Mutations in a nanobody designed against Lentisphaera RadC

A largely helical surface that mixes aliphatic side chains with histidines and small polar residues poses a chemical problem: a binder must cover the nonpolar patches without burying polar groups unpaired. The site examined here, on the DNA repair protein RadC from Lentisphaera (possibly a single domain of it), was of this kind. All structures and outcomes were computed, and no affinity was measured.

Target sequence: MIEFETLNVEQGVRYTNDNLDLYKTILVSFYEDYKDAFIKLTQLSNNDLESCHILAHSLKGTTAIIGSEQLPPLFYAIETAAKENSTELATCIEAVKEPFSAMINELKAKGFSE

Starting nanobody: QVQLVESGGGLVQAGDSLTLSCAASGRTFSVKTMGWFRQHPGKEREFVASINWHEDYTYYADSVKGRFTISRDDVKNMVYLQMNSLKPEDTAVYYCAAALFFYIGGDDDLFFYWGQGTQVTVSS

Here is the predicted structure of the unmutated complex.
């Protein structure tokens, strides 16, 4: 049984209809697609706000699906700030940096970077 | 900036078949999961079926299992819902929806883009 500090694996596996092999595949795909998402989100916040909004929405959903409890509310704040062109956007993005990095590093350490 | 347009709705008799189509346009390369939802008069929208781009995994609501089939044509950016053995209870506005990540499930909060819907009416 795989265990994470940053992910509720039981919840994530439920989103796959209890298919653990698919859950592991989703973790690998998430790492591949989003390992650099913090940098991309920051860049988009400065030059393509609509893409920033779209990426934040995707990260809110995807981190929930893999079982993060901490990250979805943080990405929701970024999504909302980007949608409203709020001056709080940069602050919201900075708030996600450390917890997102922690999860990405744990995915890598547990062998989901391949 | 993905646009979704549904078509193929109409009035049919109980027991008939009908195929709904959903055409996606715009930045479609980022779409990883598409689904169909429906809204009965006076009720909240409910999940019908979804398909994701990872090995074409499909997922169905219990009420349509065995009668409905979701499929896709990635080249044409189309998703289809084949509806067989239609019942009056299937009468609803059917919506196409897209998510930008791989997903198996029917949580409508996880779908970012939505079509405007197509009416399906099944008479007794």
């Amino acid at each position: 049984m795989i265990e994470f500090e940053t992910l509720n694996v039981e919840q994530g596996v439920r989103y796959t209809n209890d298919n653990l092999d698919l859950y592991k595949t989703i973790l690998v795909s998430f790492y591949e697609d989003y390992k650099d998402a913090f940098i991309k989100l920051t860049q988009l916040s400065n030059n393509d706000l609509e893409s920033c909004h779209i990426l934040a929405h995707s990260l809110k959903g995807t981190t929930a699906i893999i079982g993060s409890e901490q990250l979805p509310p943080l990405f929701y704040a970024i999504e909302t700030a980007a949608k409203e062109n709020s001056t709080e956007l940069a602050t919201c993005i900075e708030a996600v940096k450390e917890p997102f990095s922690a999860m990405i590093n744990e995915l890598k350490a547990k062998g989901f970077s391949e | 900036q993905v646009q979704l347009v549904e078509s193929g709705g109409g009035l049919v008799q109980a027991g008939d078949s009908l195929t709904l189509s959903c055409a996606a346009s715009g930045r479609t390369f980022s779409v990883k999961t598409m689904g169909w939802f429906r809204q009965h008069p006076g009720k909240e929208r409910e999940f019908v079926a979804s398909i994701n781009w990872h090995e074409d995994y499909t997922y169905y609501a219990d009420s349509v299992k065995g009668r409905f089939t979701i499929s896709r044509d990635d080249v044409k950016n189309m998703v289809y819902l084949q509806m067989n053995s239609l019942k009056p209870e299937d009468t609803a506005v059917y919506y196409c929806a897209a998510a930008l990540f791989f997903y198996i499930g029917g949580d409508d909060d996880l779908f970012f883009y939505w079509g405007q819907g197509t009416q399906v009416t099944v008479s007794s």

Residues were numbered sequentially along each chain, rather than by an antibody scheme. All mutations were in the nanobody, and each variant was compared with its parent, the best design up to that point.

Tyr57Asn in CDR2 and Asp109Glu in CDR3 were made in the starting design, which had no reliable placement on the target and thus no assignable contacts. The variant was predicted to bind more loosely. It could not be placed reliably either, leaving no structural explanation.

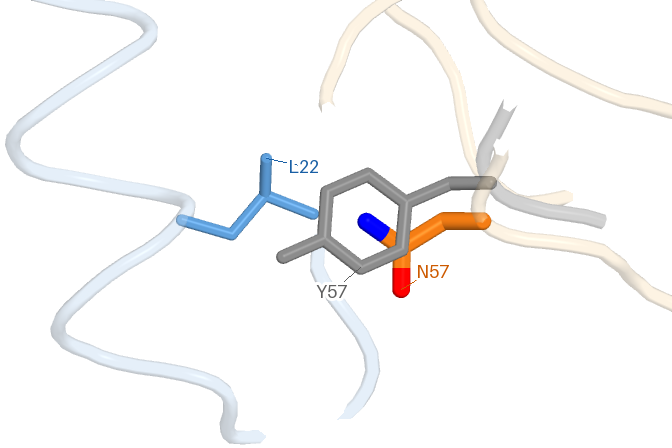
Tyr57Asn near target Leu22, with the old side chain in gray, the new one in orange and target residues in blue. Each close-up shows one of several predicted models, with close polar atoms joined by dashes; only those that persist from model to model count as bonds in the text.

Leu110Asn and Phe112Tyr altered CDR3 of the same unplaced parent. The predicted effect on binding was strongly favorable, and the variant became the parent. Tyr112 lay against target His53, Ile54 and His57 and hydrogen-bonded to His53, while Asn110 grazed target His57 and Gly61. A ring with a polar tip plausibly suited this histidine-rich patch, although neither mutation was tested alone.

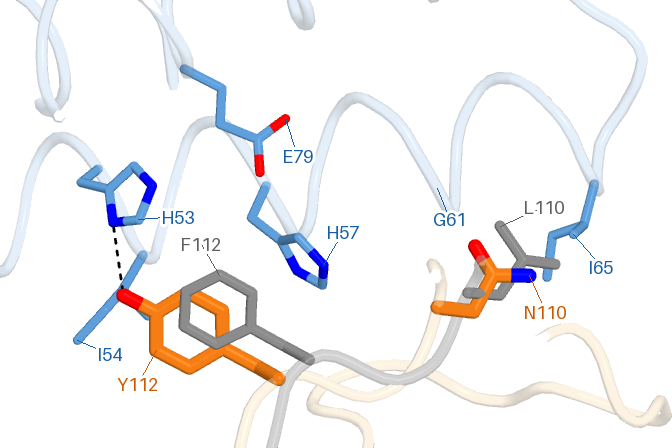
Phe112Tyr and Leu110Asn with target His53, Ile54, His57 and Gly61.

His54Tyr changed a CDR2 residue without stable contacts, and Tyr103Asp removed a CDR3 ring resting on target Ile65. The variant appeared in the model to bind less strongly than the parent. Tyr54 found no partner and Asp103 only brushed Ile65. Reduced nonpolar contact may have outweighed a new salt bridge between binder Lys32 and target Asp33.

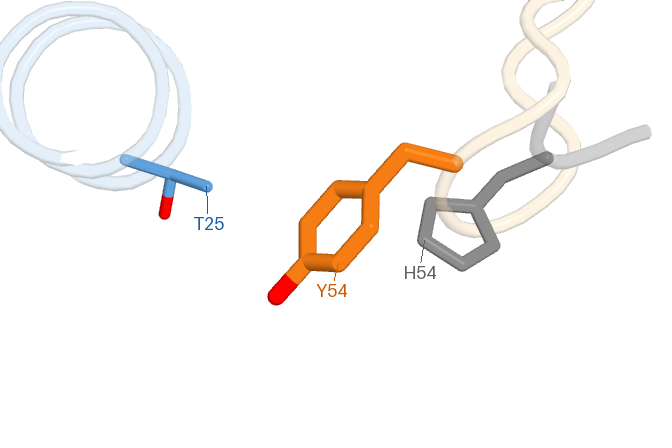
His54Tyr near target Thr25.

Asn52Leu replaced a CDR2 residue with no lasting contact, while Phe102Tyr modified a CDR3 ring lying on target Leu22 and Ile26. Predicted recognition improved, and both mutations were kept. Leu52 now covered Leu22, a likely hydrophobic gain, and Tyr102 met target Ile26 and Ser29. The Lys32 salt bridge appeared, as did hydrogen bonds from binder Tyr57 to target Asn17 and from the binder's Leu100 backbone to target Tyr34.

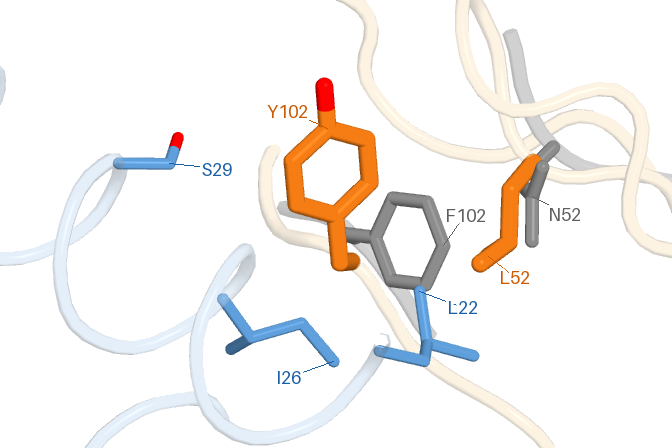
Phe102Tyr and Asn52Leu with target Leu22, Ile26 and Ser29.

His54Tyr, again at an unengaged position, was paired with Ile104Pro at a CDR3 residue touching target Thr16. The modelled association was stronger, and this variant became the parent. Tyr54 now contacted target Leu22 and Thr25, hydrogen-bonding to the latter, and Pro104 reached both Thr16 and Ile26. These gains, perhaps with a stiffer loop, apparently offset the loss of binder Tyr57's hydrogen bond and of binder Phe101's contact with target Ile65.

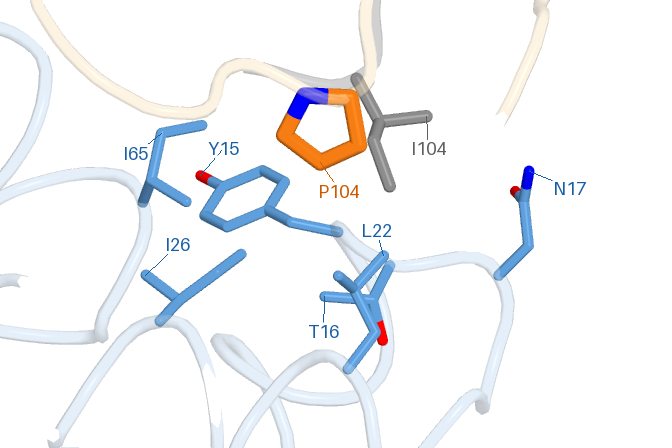
Ile104Pro with target Tyr15, Thr16, Ile26 and Ile65.

Phe29Ser in CDR1 and Asp108Glu in CDR3 changed two residues that made no persistent target contact. Introducing them left predicted affinity about the same, and the parent was retained. Neither new side chain engaged the target, consistent with the outcome, although binder Tyr54 lost its Leu22 contact and its Thr25 hydrogen bond.

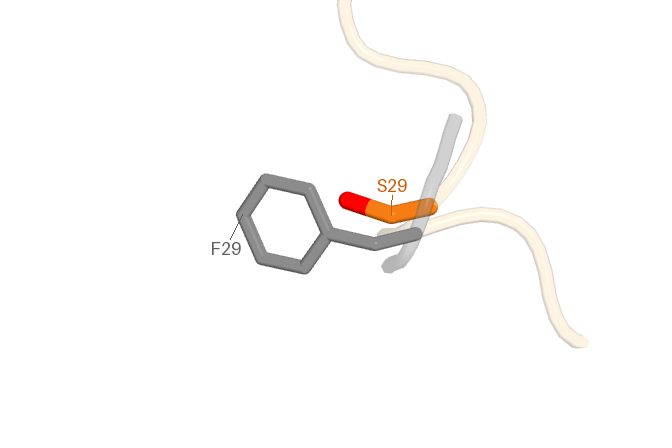
Phe29Ser, with no target residue close enough to be drawn.

Tyr103Asp, at the ring touching target Ile65, was combined with Gly105Thr at a CDR3 position lacking contacts. The variant was predicted to bind more tightly and became the parent. Asp103 stayed against Ile65, Thr105 reached target Tyr15, and binder Phe101 regained Ile65, though the Leu100 backbone hydrogen bond disappeared. The added packing may explain the gain. Like His54Tyr, Tyr103Asp had now appeared in both a weaker and a stronger prediction, so its value could not be separated from its context.

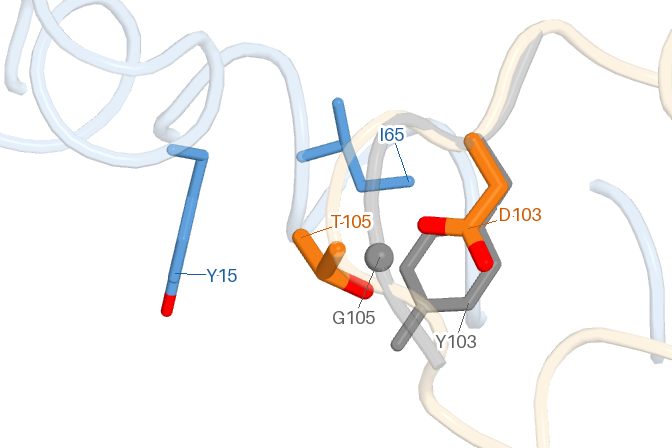
Tyr103Asp and Gly105Thr with target Tyr15 and Ile65.

Asn110Leu replaced a residue skimming target His57, Gly61 and Ile65, and Tyr112Leu removed the ring bound to target His53, Ile54 and His57. The computed effect was unfavorable. Leu112 made only faint contacts and no hydrogen bond. Leu110 settled on target Ser58, Gly61, Thr62 and Ile65, while binder Phe101 moved from that patch toward target Ile26, Ser29 and Phe30, suggesting that the two competed for space.

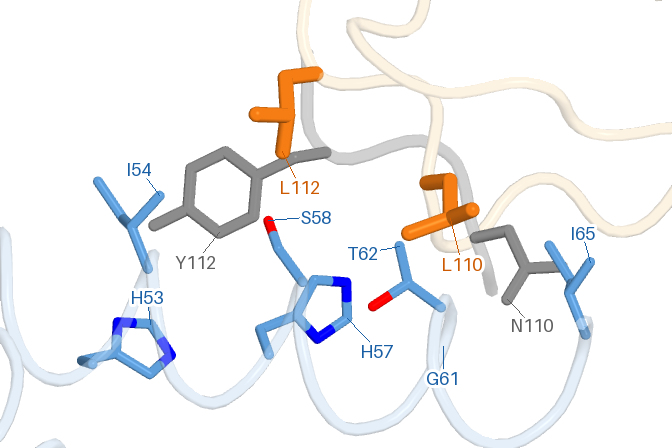
Asn110Leu and Tyr112Leu with target His53, Ile54, His57, Ser58, Gly61, Thr62 and Ile65.

Tyr59His in CDR2 and Phe111Lys in CDR3 replaced rings with only marginal contacts, the first to target Asn17 and Leu22 and the second to target His57. In the model, the variant seemed to bind far less strongly. No dependable complex was obtained. Such light contacts did not explain the loss, although Phe111 may have supported the loop's shape.

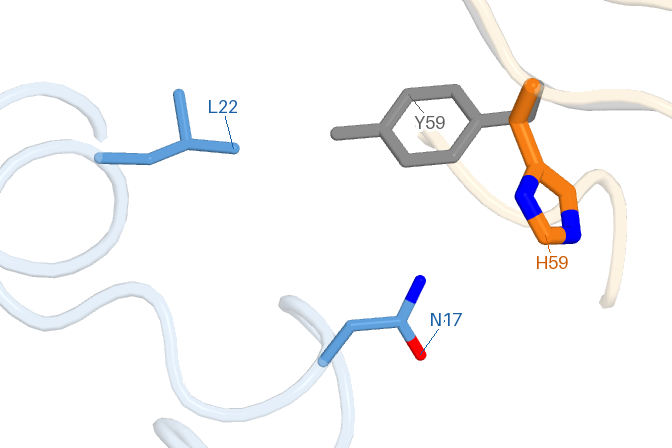
Tyr59His, laid onto the parent's pose, near target Asn17 and Leu22.

Asp103Thr changed a residue against target Ile65, and Tyr112Leu again removed the ring at the target's histidines. Predicted recognition was poorer than in the parent. Leu112 kept target Ile54 and His57 but lost His53, Thr103 scarcely reached Ile65, and binder Phe101 lost Ile65. The missing His53 hydrogen bond, common to both Leu112 variants, was a plausible contributor.

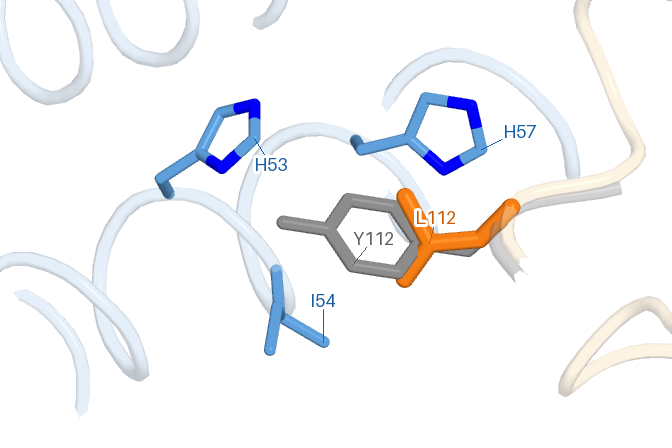
Tyr112Leu with target His53, Ile54 and His57.

Tyr57Trp enlarged a ring resting on target Leu22, while Tyr59Gly removed one at the fringe of target Asn17 and Leu22. The modelled association was about as strong as that of the parent, which was retained. Trp57 still covered Leu22, Gly59 made no contact, and binder Glu55 replaced Tyr54 against target Thr25. The ring at position 59 thus seemed dispensable, pointing tentatively to Phe111Lys in the earlier loss.

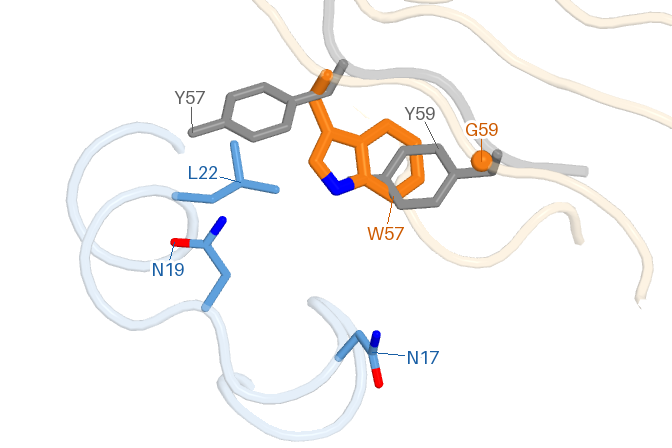
Tyr57Trp and Tyr59Gly with target Asn17, Asn19 and Leu22.

Tyr57His and Tyr102Met exchanged the rings on target Leu22 and on target Ile26 and Ser29, respectively. Introducing them roughly preserved predicted affinity, and the parent stood. Binder His57 lightly touched target Asn19 and Leu22, while Met102 lay on target Thr25 and Ile26. A flexible nonpolar chain could apparently cover Ile26 in place of a ring.

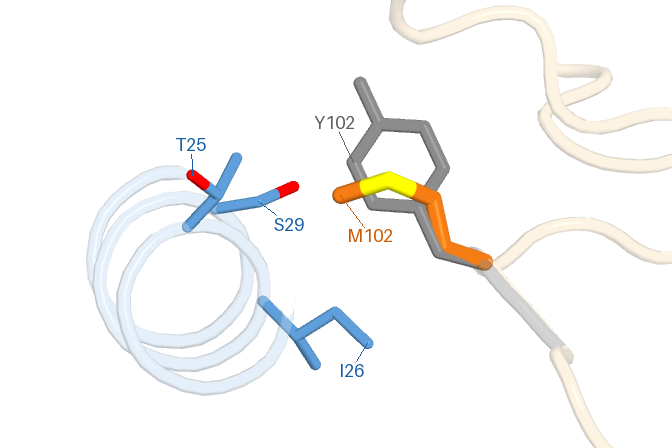
Tyr102Met with target Thr25, Ile26 and Ser29.

Asp109Gln changed a residue with a backbone hydrogen bond to target His57, and Asn110Gln lengthened its lightly engaged neighbor. The variant was predicted to bind much more loosely. The hydrogen bond persisted, and Gln110 lost only a faint contact with target Ile65. The contacts did not account for so large a drop.

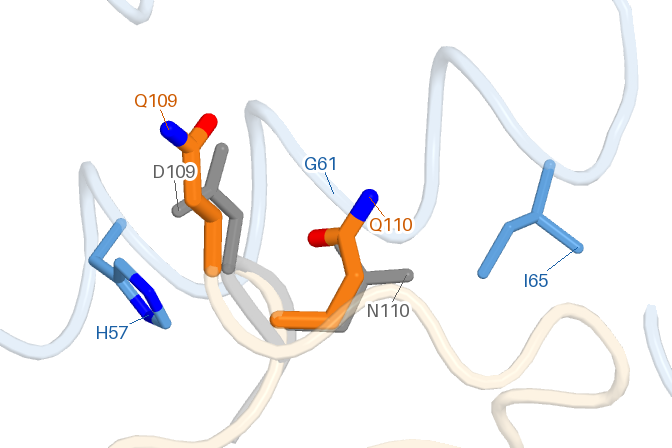
Asn110Gln and Asp109Gln with target His57, Gly61 and Ile65.

Leu52Gly removed the side chain covering target Leu22, and Tyr112Glu put a carboxylate in place of the ring on target His53, Ile54 and His57. The computed effect was strongly unfavorable. Gly52 made no stable contact and Glu112 kept only Ile54. Packing was thus lost in two separate regions, which new contacts from binder Tyr59 to target Thr16 apparently could not offset.

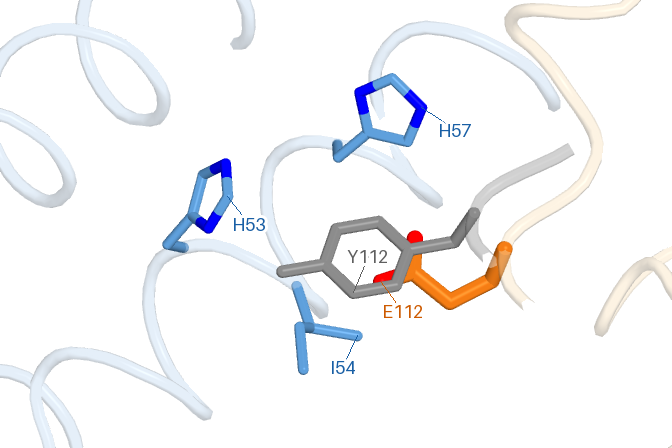
Tyr112Glu with target His53, Ile54 and His57.

Leu52Glu placed a charge at the Leu22 contact, and Phe101Thr shortened the CDR3 residue spanning target Ser58, Gly61, Thr62 and Ile65. The prediction suggested much weaker binding than for the parent. The variant could not be placed with confidence. A carboxylate probably suited the target's leucine poorly, and threonine was probably too small for the flat patch around Gly61.

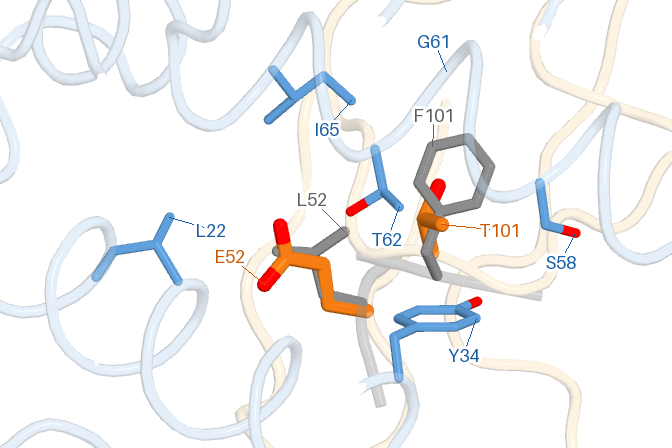
Phe101Thr and Leu52Glu, laid onto the parent's pose, with target Leu22, Ser58, Gly61, Thr62 and Ile65.

Phe101His made the ring on that patch smaller and more polar, and Tyr113Met replaced a CDR3 residue just reaching target Ile54. Predicted recognition was far poorer. His101 retained only target Thr62, and Met113 had no stable contact. Uncovering the patch was the likelier cause, since Tyr113 had made little contact.

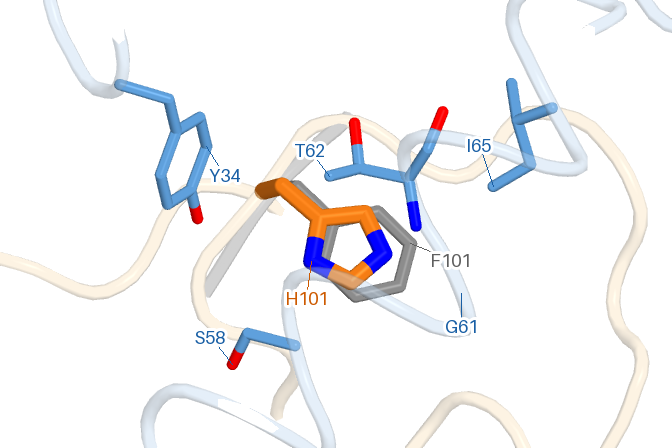
Phe101His with target Ser58, Gly61, Thr62 and Ile65.

Phe101Tyr added a hydroxyl to the same ring, while Asn110Leu replaced the residue grazing target His57, Gly61 and Ile65. The modelled association was far weaker. Tyr101 kept the parent's contacts and Leu110 lay on Ile65, so lost packing did not explain the result. A buried, unpaired hydroxyl or crowding by the leucine was possible.

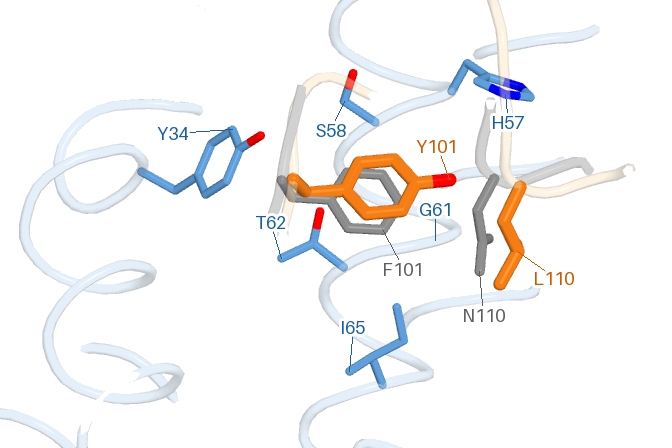
Phe101Tyr and Asn110Leu with target Ser58, Gly61, Thr62 and Ile65.

The best design overall carried Asn52Leu, His54Tyr, Phe102Tyr, Tyr103Asp, Ile104Pro, Gly105Thr, Leu110Asn and Phe112Tyr. It had a confidently modelled interface and was predicted to bind far better than the starting nanobody.

Final sequence: QVQLVESGGGLVQAGDSLTLSCAASGRTFSVKTMGWFRQHPGKEREFVASILWYEDYTYYADSVKGRFTISRDDVKNMVYLQMNSLKPEDTAVYYCAAALFYDPTGDDDNFYYWGQGTQVTVSS

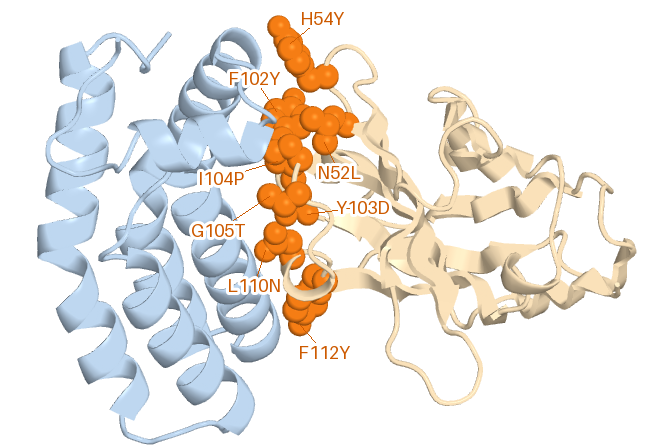
The whole final complex, with the target in pale blue, the binder in pale orange and side chains that differ from the start as orange spheres.

Although every mutation was tested as part of a pair, the predictions favored a consistent arrangement. In CDR3, they preferred phenylalanine at 101 over the target's Gly61 patch and tyrosine at 112, supplying both a ring and a hydrogen bond at target His53. They also favored compact Pro104 and Thr105 near target Tyr15, nonpolar bulk at 102 against target Ile26, and a small polar residue at 110. Outside CDR3, Leu52 and Tyr54 covered target Leu22, and Lys32 paired with target Asp33. Binder positions 29, 57 and 108 tolerated some change, and 59 accepted glycine. The predictions disfavored variants with glycine or a charge at 52, a smaller or more polar residue at 101, glutamines at 109 and 110, leucine at 110, lysine at 111, or leucine or glutamate in place of Tyr112.